# Shaping a nanobody against a JetD domain

How can one binder satisfy a surface where acids and arginines lie close together, among greasy side chains and exposed loop backbone? A charge that suits one neighbour may repel the next, while backbone groups need precisely placed hydrogen-bond partners. This site belongs to a bacterial Wadjet protein JetD C-terminal domain-containing protein, and the binder is a 122-residue nanobody.

Target sequence: MVIFGRGYHFEHWKNCTWLQKVDLRYWGDLDTHGFRILDQFRMIFPHTTSFLMDRNTLMQHEISWGDEPKPTTVELARLTPDEAVLYDDLRFNRIRRNLRLEQEFIRFGKIEEAVACI

Starting nanobody: QVQLVESGGGLVQPGGSLRLSCAASGFTSSIFMMGWYRQAPGKQRELVARFYIRYPNYYADSVKGRFTISGDNAKNTVYLQMNSLKPEDTAVYYCNARASSRGNPYSSDKYWGQGTQVTVSS

All structures and outcomes here are computed, with a prediction of the interface, rather than an experiment, deciding each comparison. Residues are numbered sequentially along each chain, without an antibody numbering scheme.

Each step makes swaps in the nanobody and compares the result with the parent, the best design so far. A variant that comes out ahead becomes the parent; otherwise its swaps are dropped. Target residues are marked as such, and all others are the binder's.

## Step 1

Q: What happens when CDR3 takes R98S+N104Q+Y106L?

A: Predicted binding is weaker, and the variant has no reliable placement. In the parent, Arg98 forms a salt bridge with target Glu75, Tyr106 rests against target Arg42, His47, Thr49 and Thr80, and Asn104 only grazes target Pro46. Losing the charge or the ring could explain the result.

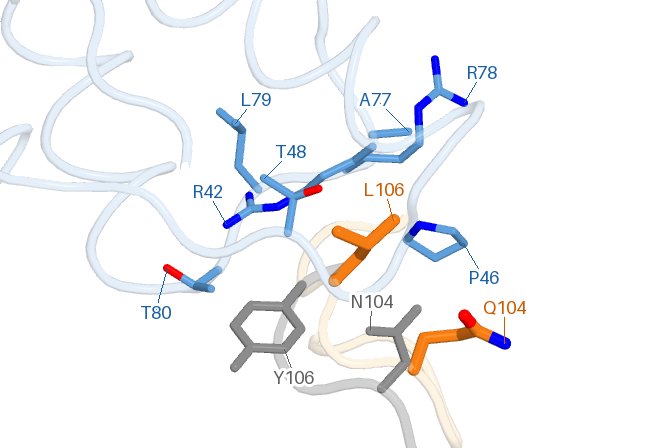
Y106L and N104Q near target Arg42, Pro46 and Thr80, with old side chains gray, new ones orange and target residues blue. Each close-up shows one of several predicted models, with close polar atoms joined by dashes; the text follows the consensus of the predictions, so the two can differ.

## Step 2

Q: How does CDR2 respond to Y55N+Y58N?

A: The variant comes out ahead in the prediction and becomes the parent. Asn55 keeps the tyrosine's contact with target Val85 but leaves target Arg55. Asn58 still meets target Phe92, now touches target Arg94 and hydrogen-bonds to target Asp89, although Pro56 loses its backbone hydrogen bond to that arginine. Compact amides may suit this charged patch better than rings, but neither swap is tested alone.

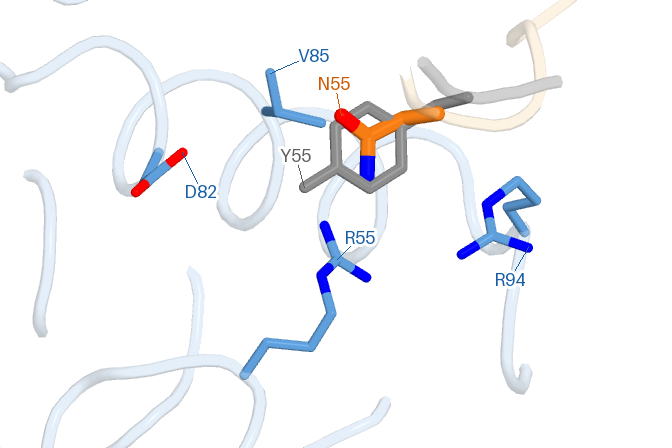
Y55N beside target Arg55, Val85 and Arg94.

## Step 3

Q: What do the glycines of P56G+S108G do, in CDR2 and CDR3?

A: The design falls far behind in the prediction, with no dependable pose. The parent's Pro56 leans on target Arg94, and Ser108 hydrogen-bonds to the backbone of target Ala77. Glycine removes their side chains and probably loosens both loops.

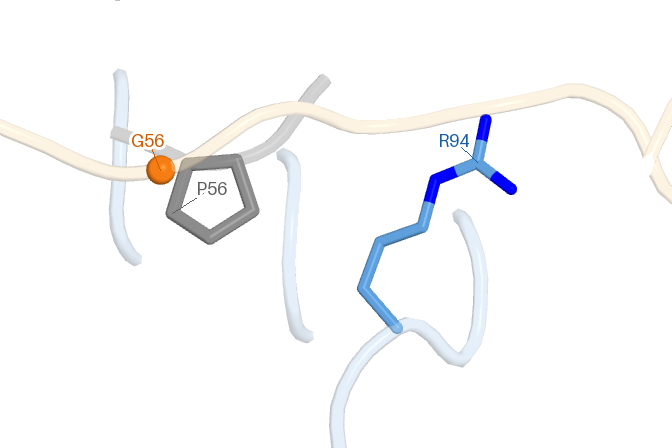
P56G next to target Arg94.

## Step 4

Q: How does R54K+S100G+Y106L fare?

A: Predicted binding is much weaker, and the placement is uncertain. Arg54 in CDR2 has no lasting target contact, and Ser100 in CDR3 only brushes target Pro81. Tyr106 has the most contact to lose, so suspicion falls on the leucine, which also appears in step 1.

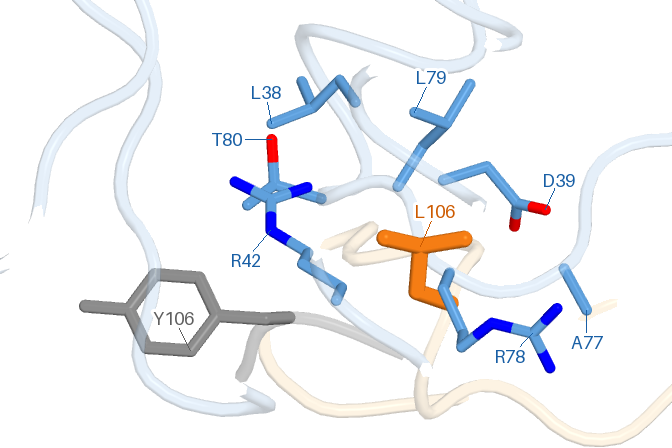
Y106L, overlaid on the parent's pose, near target Arg42, Leu79 and Thr80.

## Step 5

Q: What follows from Y106N+S108F in CDR3?

A: Predicted binding is stronger, and both swaps carry forward. Asn106 keeps the contact with target Arg42 and trades the ring's other packing for hydrogen bonds to the backbone of target Pro46, Thr48 and Leu79. Phe108 retains the main-chain bond to target Ala77 while settling against it and target Leu76, Leu79 and Ala84. An amide for exposed backbone and a ring for a greasy patch plausibly both help.

Elsewhere, Arg98 takes over from Arg50 in pairing with target Asp88, and framework Tyr37 loses its hydrogen bond to target Glu75.

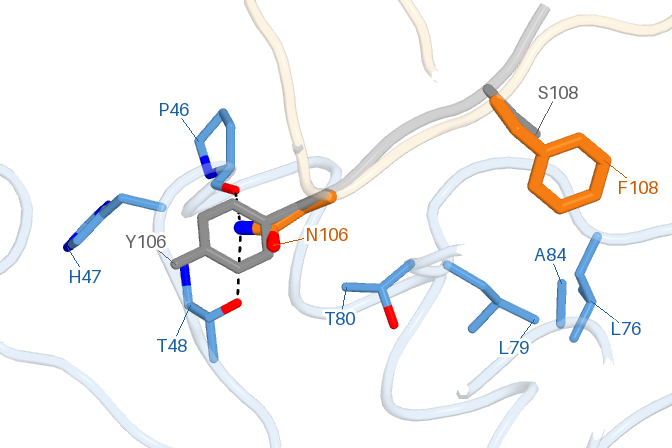
Y106N and S108F among target Pro46, Thr48, Leu76, Leu79 and Ala84.

## Step 6

Q: What if R98L+N104R+S107E rearranges the charges of CDR3?

A: This comes out far behind in the prediction, without a trustworthy pose. Leucine cannot reproduce Arg98's salt bridge to target Asp88. Glutamate at 107 might seem suited to target Arg78, which Ser107 touches, but any benefit from it, or from arginine near target Pro46, fails to show in this combination.

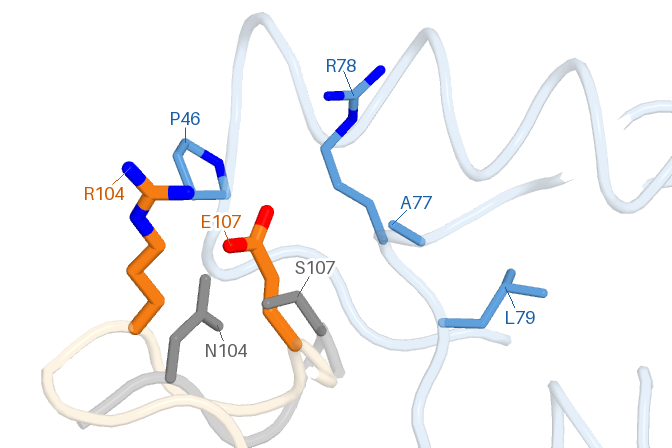
S107E and N104R, overlaid on the parent's pose, near target Pro46 and Arg78.

## Step 7

Q: Where does F32L+P105T+S107M lead?

A: Predicted binding is much weaker, and no convincing complex forms. In CDR1, the parent's Phe32 covers target Pro81, Ala84 and Val85, a surface leucine may fill less well. Replacing Pro105, at the fringe of the interface, could relax CDR3, while methionine adds bulk near target Arg78. These effects cannot be separated.

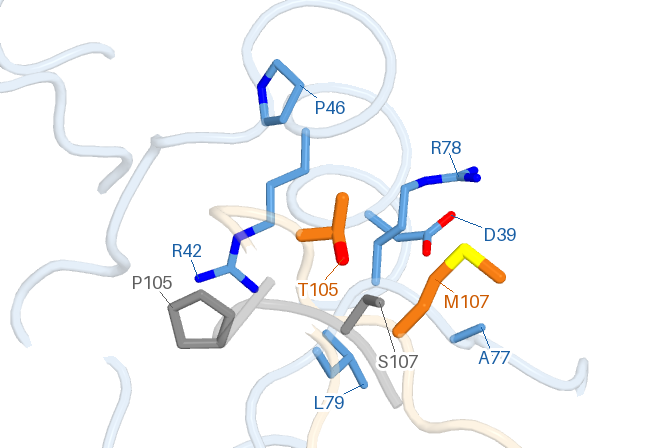
S107M and P105T, overlaid on the parent's pose, near target Pro46, Ala77 and Arg78.

## Step 8

Q: What is the effect of N57P+S107T?

A: The prediction puts it far behind, with its position on the target unresolved. Asn57 makes no persistent contact, and threonine is a modest change beside target Arg78, so contacts explain little. A proline directly after Pro56 may distort CDR2.

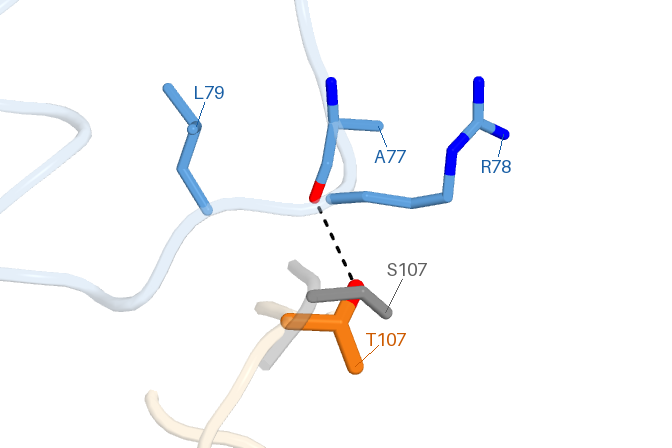
S107T beside target Ala77, Arg78 and Leu79.

## Step 9

Q: How does CDR3 handle R98K+S107P?

A: Predicted binding becomes much weaker, and the pose is unreliable. Lysine keeps the charge that Arg98 offers target Asp88 but lacks arginine's broad hydrogen-bonding tip. Proline at 107 could also constrain the backbone between Asn106 and Phe108, which both bond to the target's main chain.

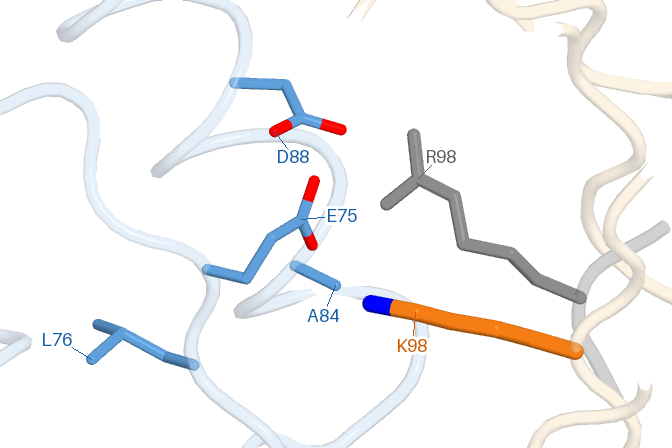
R98K near target Glu75 and Asp88.

## Step 10

Q: What comes of R98L+P105S?

A: The variant lands far behind in the prediction and finds no settled placement. Pro105 only skims target Thr80 and Pro81, so the lost pairing of Arg98 with target Asp88 is the more obvious cost. A floppier loop may contribute.

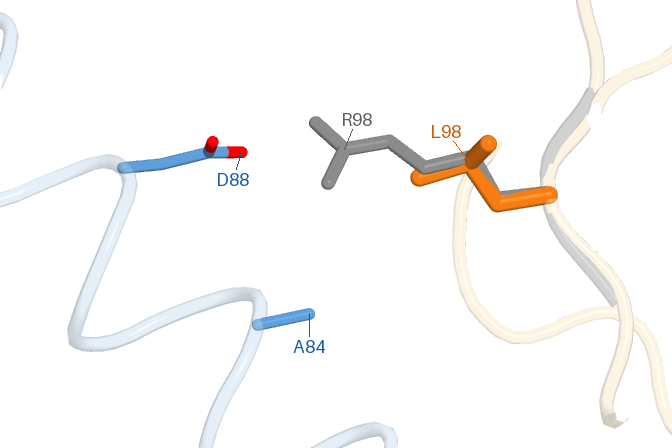
R98L, overlaid on the parent's pose, near target Ala84 and Asp88.

## Step 11

Q: What does Y52P+N106A do across CDR2 and CDR3?

A: Predicted binding is much weaker, with no credible pose. The parent's Tyr52 lies against target Val85 and hydrogen-bonds to target Asp88, while Asn106 bonds to the backbone of target Pro46 and Thr48. Neither replacement has a polar side chain to do such work.

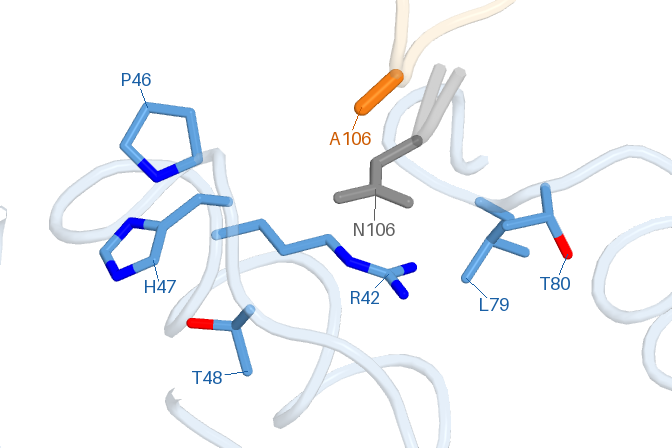
N106A, overlaid on the parent's pose, near target Arg42, Pro46 and Thr48.

## Step 12

Q: How does R98L+F108Y compare with the parent?

A: It comes out behind in the prediction. Tyr108 preserves the phenylalanine's packing and adds a hydrogen bond to the backbone of target Leu76. Leu98, however, makes no lasting contact, and Arg50 picks up target Asp88. Since the ring's contacts survive, losing Arg98 is the likelier cause.

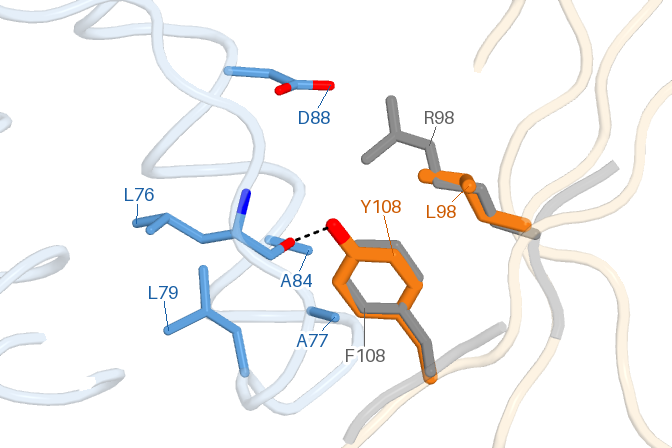
F108Y and R98L near target Leu76, Leu79, Ala84 and Asp88.

## Step 13

Q: What about the conservative pair F32Y+R98K?

A: Predicted binding is much weaker. Tyr32 touches the same target residues as Phe32. Lys98 pairs with target Glu75 instead of Asp88 and remains near the like charge of target Arg91, while Phe108 loses target Leu79. Positive charge alone may not be enough at 98, although the new hydroxyl at 32 could also carry a cost.

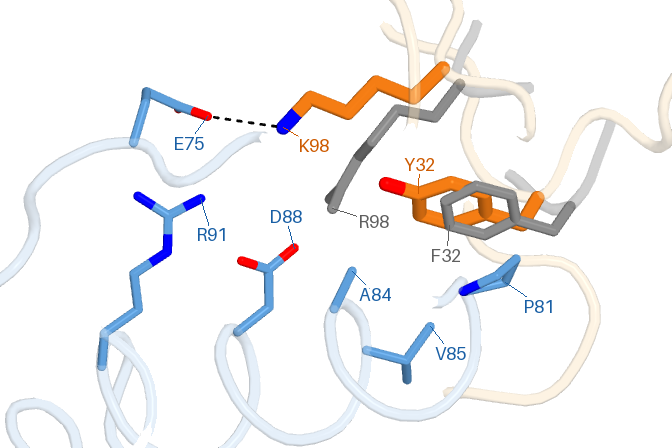
F32Y and R98K among target Glu75, Pro81, Val85, Asp88 and Arg91.

## Step 14

Q: What happens with N106Y+S107T in CDR3?

A: The variant is behind in the prediction. Thr107 exchanges serine's contact with target Arg78 for a hydrogen bond to the backbone of target Ala77. Tyr106 packs against target Arg42, His47 and Thr49 but gives up the bonds to target Pro46 and Thr48, and Phe108 loses target Leu76. This suggests the amide fits here better than the ring.

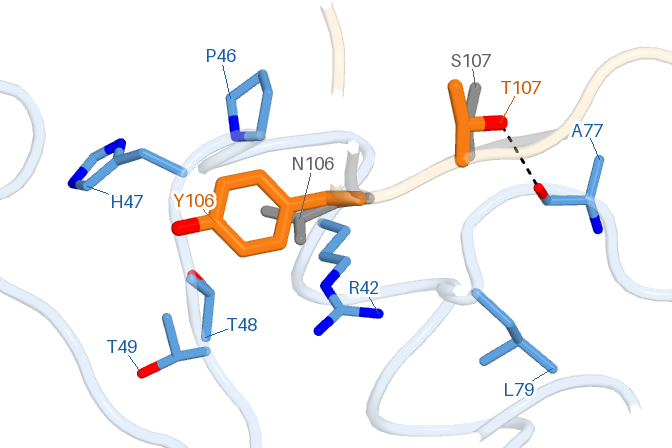
N106Y and S107T near target Arg42, Pro46, Thr48 and Ala77.

## Step 15

Q: How does M33A+G103S+S107T play out in CDR1 and CDR3?

A: Predicted binding is stronger, making this the new parent. Thr107 again bonds to the backbone of target Ala77, while positions 33 and 103 have no stable target contact before or after. Tyr37 regains target Glu75 and Arg50 regains target Asp88, though Phe32 slips off target Ala84 and Val85, and Arg50 off target Phe92.

The smaller Ala33 may let the interface resettle, but no swap earns the credit alone. Threonine is evidently tolerated at 107, which points toward its companion swaps in steps 8 and 14.

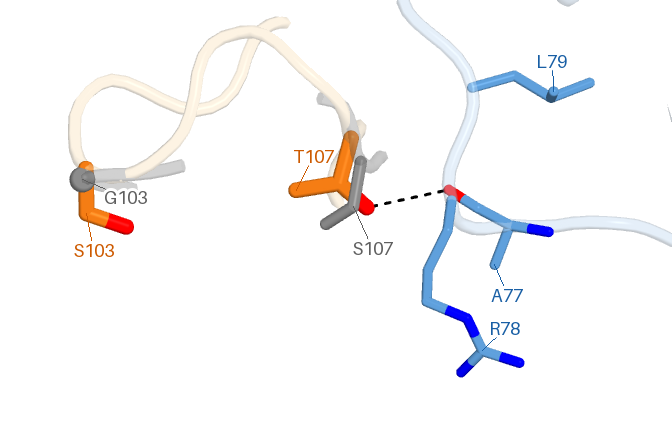
S107T and G103S near target Ala77, Arg78 and Leu79.

## Step 16

Q: What does F32I+N58S change?

A: The design drops far behind in the prediction and lacks a reliable pose. The parent's Asn58 touches target Asp88, Phe92 and Arg94 and hydrogen-bonds to target Asp89. Serine may be too short for that role, and branched isoleucine may fit target Pro81 less well than Phe32 does.

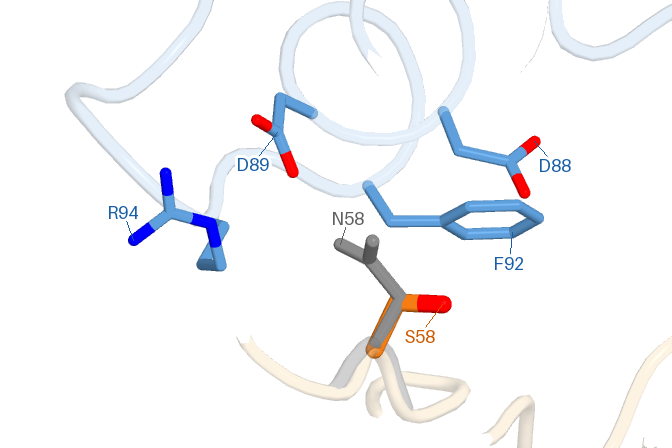
N58S, overlaid on the parent's pose, near target Asp88, Asp89, Phe92 and Arg94.

## Step 17

Q: What results from P56G+Y59D+N106L?

A: Predicted binding is much weaker, with the placement in doubt. Leucine resembles Asn106 in size but offers no side-chain hydrogen bonds to the backbone of target Pro46, His47 and Thr48. Glycine also removes the ring that meets target Arg94, and aspartate adds charge where Tyr59 grazes target Phe92. Any of these could matter.

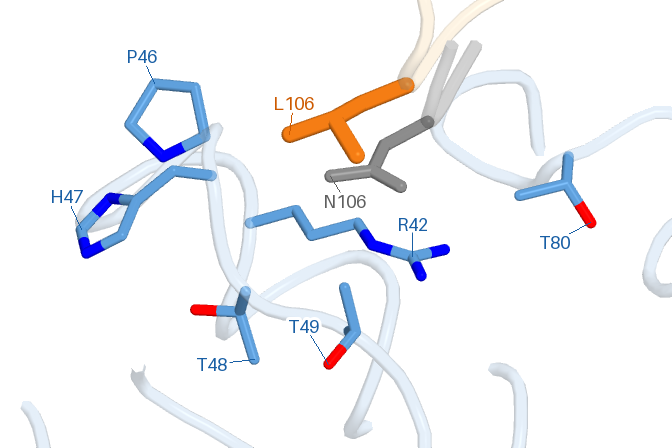
N106L, overlaid on the parent's pose, near target Arg42, Pro46, His47 and Thr48.

## Step 18

Q: How does CDR2 fare with Y52M+P56E?

A: It comes out behind in the prediction. Glu56 keeps the contact with target Arg94 and adds a salt bridge, and Asn55 gains a hydrogen bond to target Asp89. Met52 still touches target Asp88 but loses the tyrosine's hydrogen bond to it and the packing on target Val85. Lys64 and Asn106 also lose bonds to the backbone of target Phe92 and His47, respectively. The gains apparently do not cover these losses.

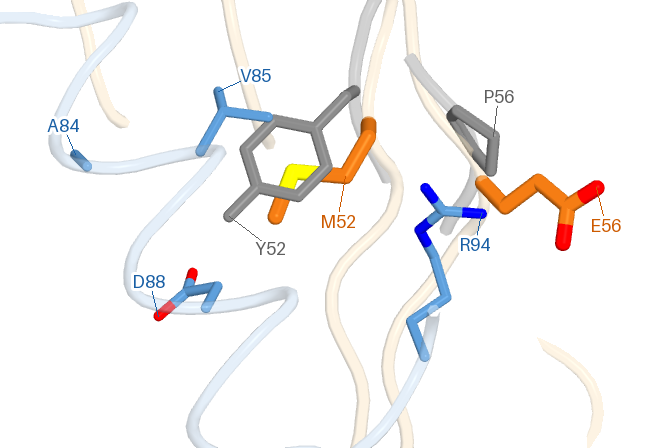
Y52M and P56E near target Val85, Asp88 and Arg94.

## What this target wants

The best design is the parent from step 15, carrying M33A+Y55N+Y58N+G103S+Y106N+S107T+S108F. It comes out far ahead of the start in the prediction, with a confidently modelled interface.

Final nanobody: QVQLVESGGGLVQPGGSLRLSCAASGFTSSIFAMGWYRQAPGKQRELVARFYIRNPNNYADSVKGRFTISGDNAKNTVYLQMNSLKPEDTAVYYCNARASSRSNPNTFDKYWGQGTQVTVSS

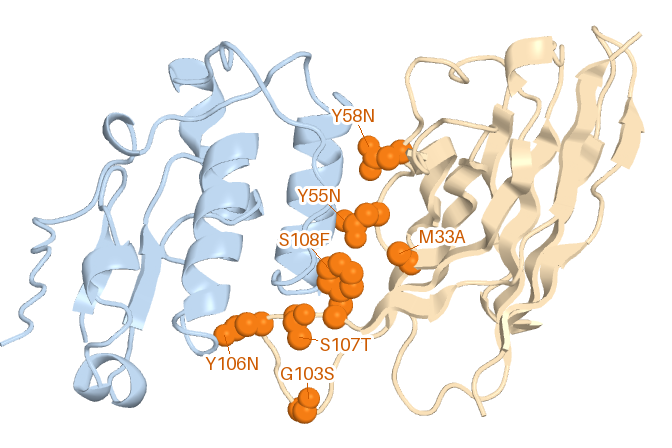
The final complex, with the target pale blue, the binder pale orange and side chains that differ from the start shown as orange spheres.

In CDR3, the predictions favor asparagine at 106 for the exposed backbone of target Pro46 to Thr48, a small hydroxyl side chain at 107 beside target Ala77, and phenylalanine at 108 against target Ala77, Leu79 and Ala84. They favor arginine at 98, which pairs with target Glu75 and Asp88 despite the nearby target Arg91.

In CDR2, they favor Arg50 and Tyr52 for target Asp88, Asn55 against target Val85, Pro56 against target Arg94, and Asn58 bonding to target Asp89. Phe32 in CDR1 covers target Pro81. From the framework, Tyr37 meets target Glu75, while Leu47 and Lys64 meet target Phe92.

The predictions discourage replacing Arg98, even with lysine, putting leucine or alanine at 106, replacing the rings at 32 and 52, and adding or removing loop prolines. Because every swap is tested in company, these preferences remain inferences from combinations.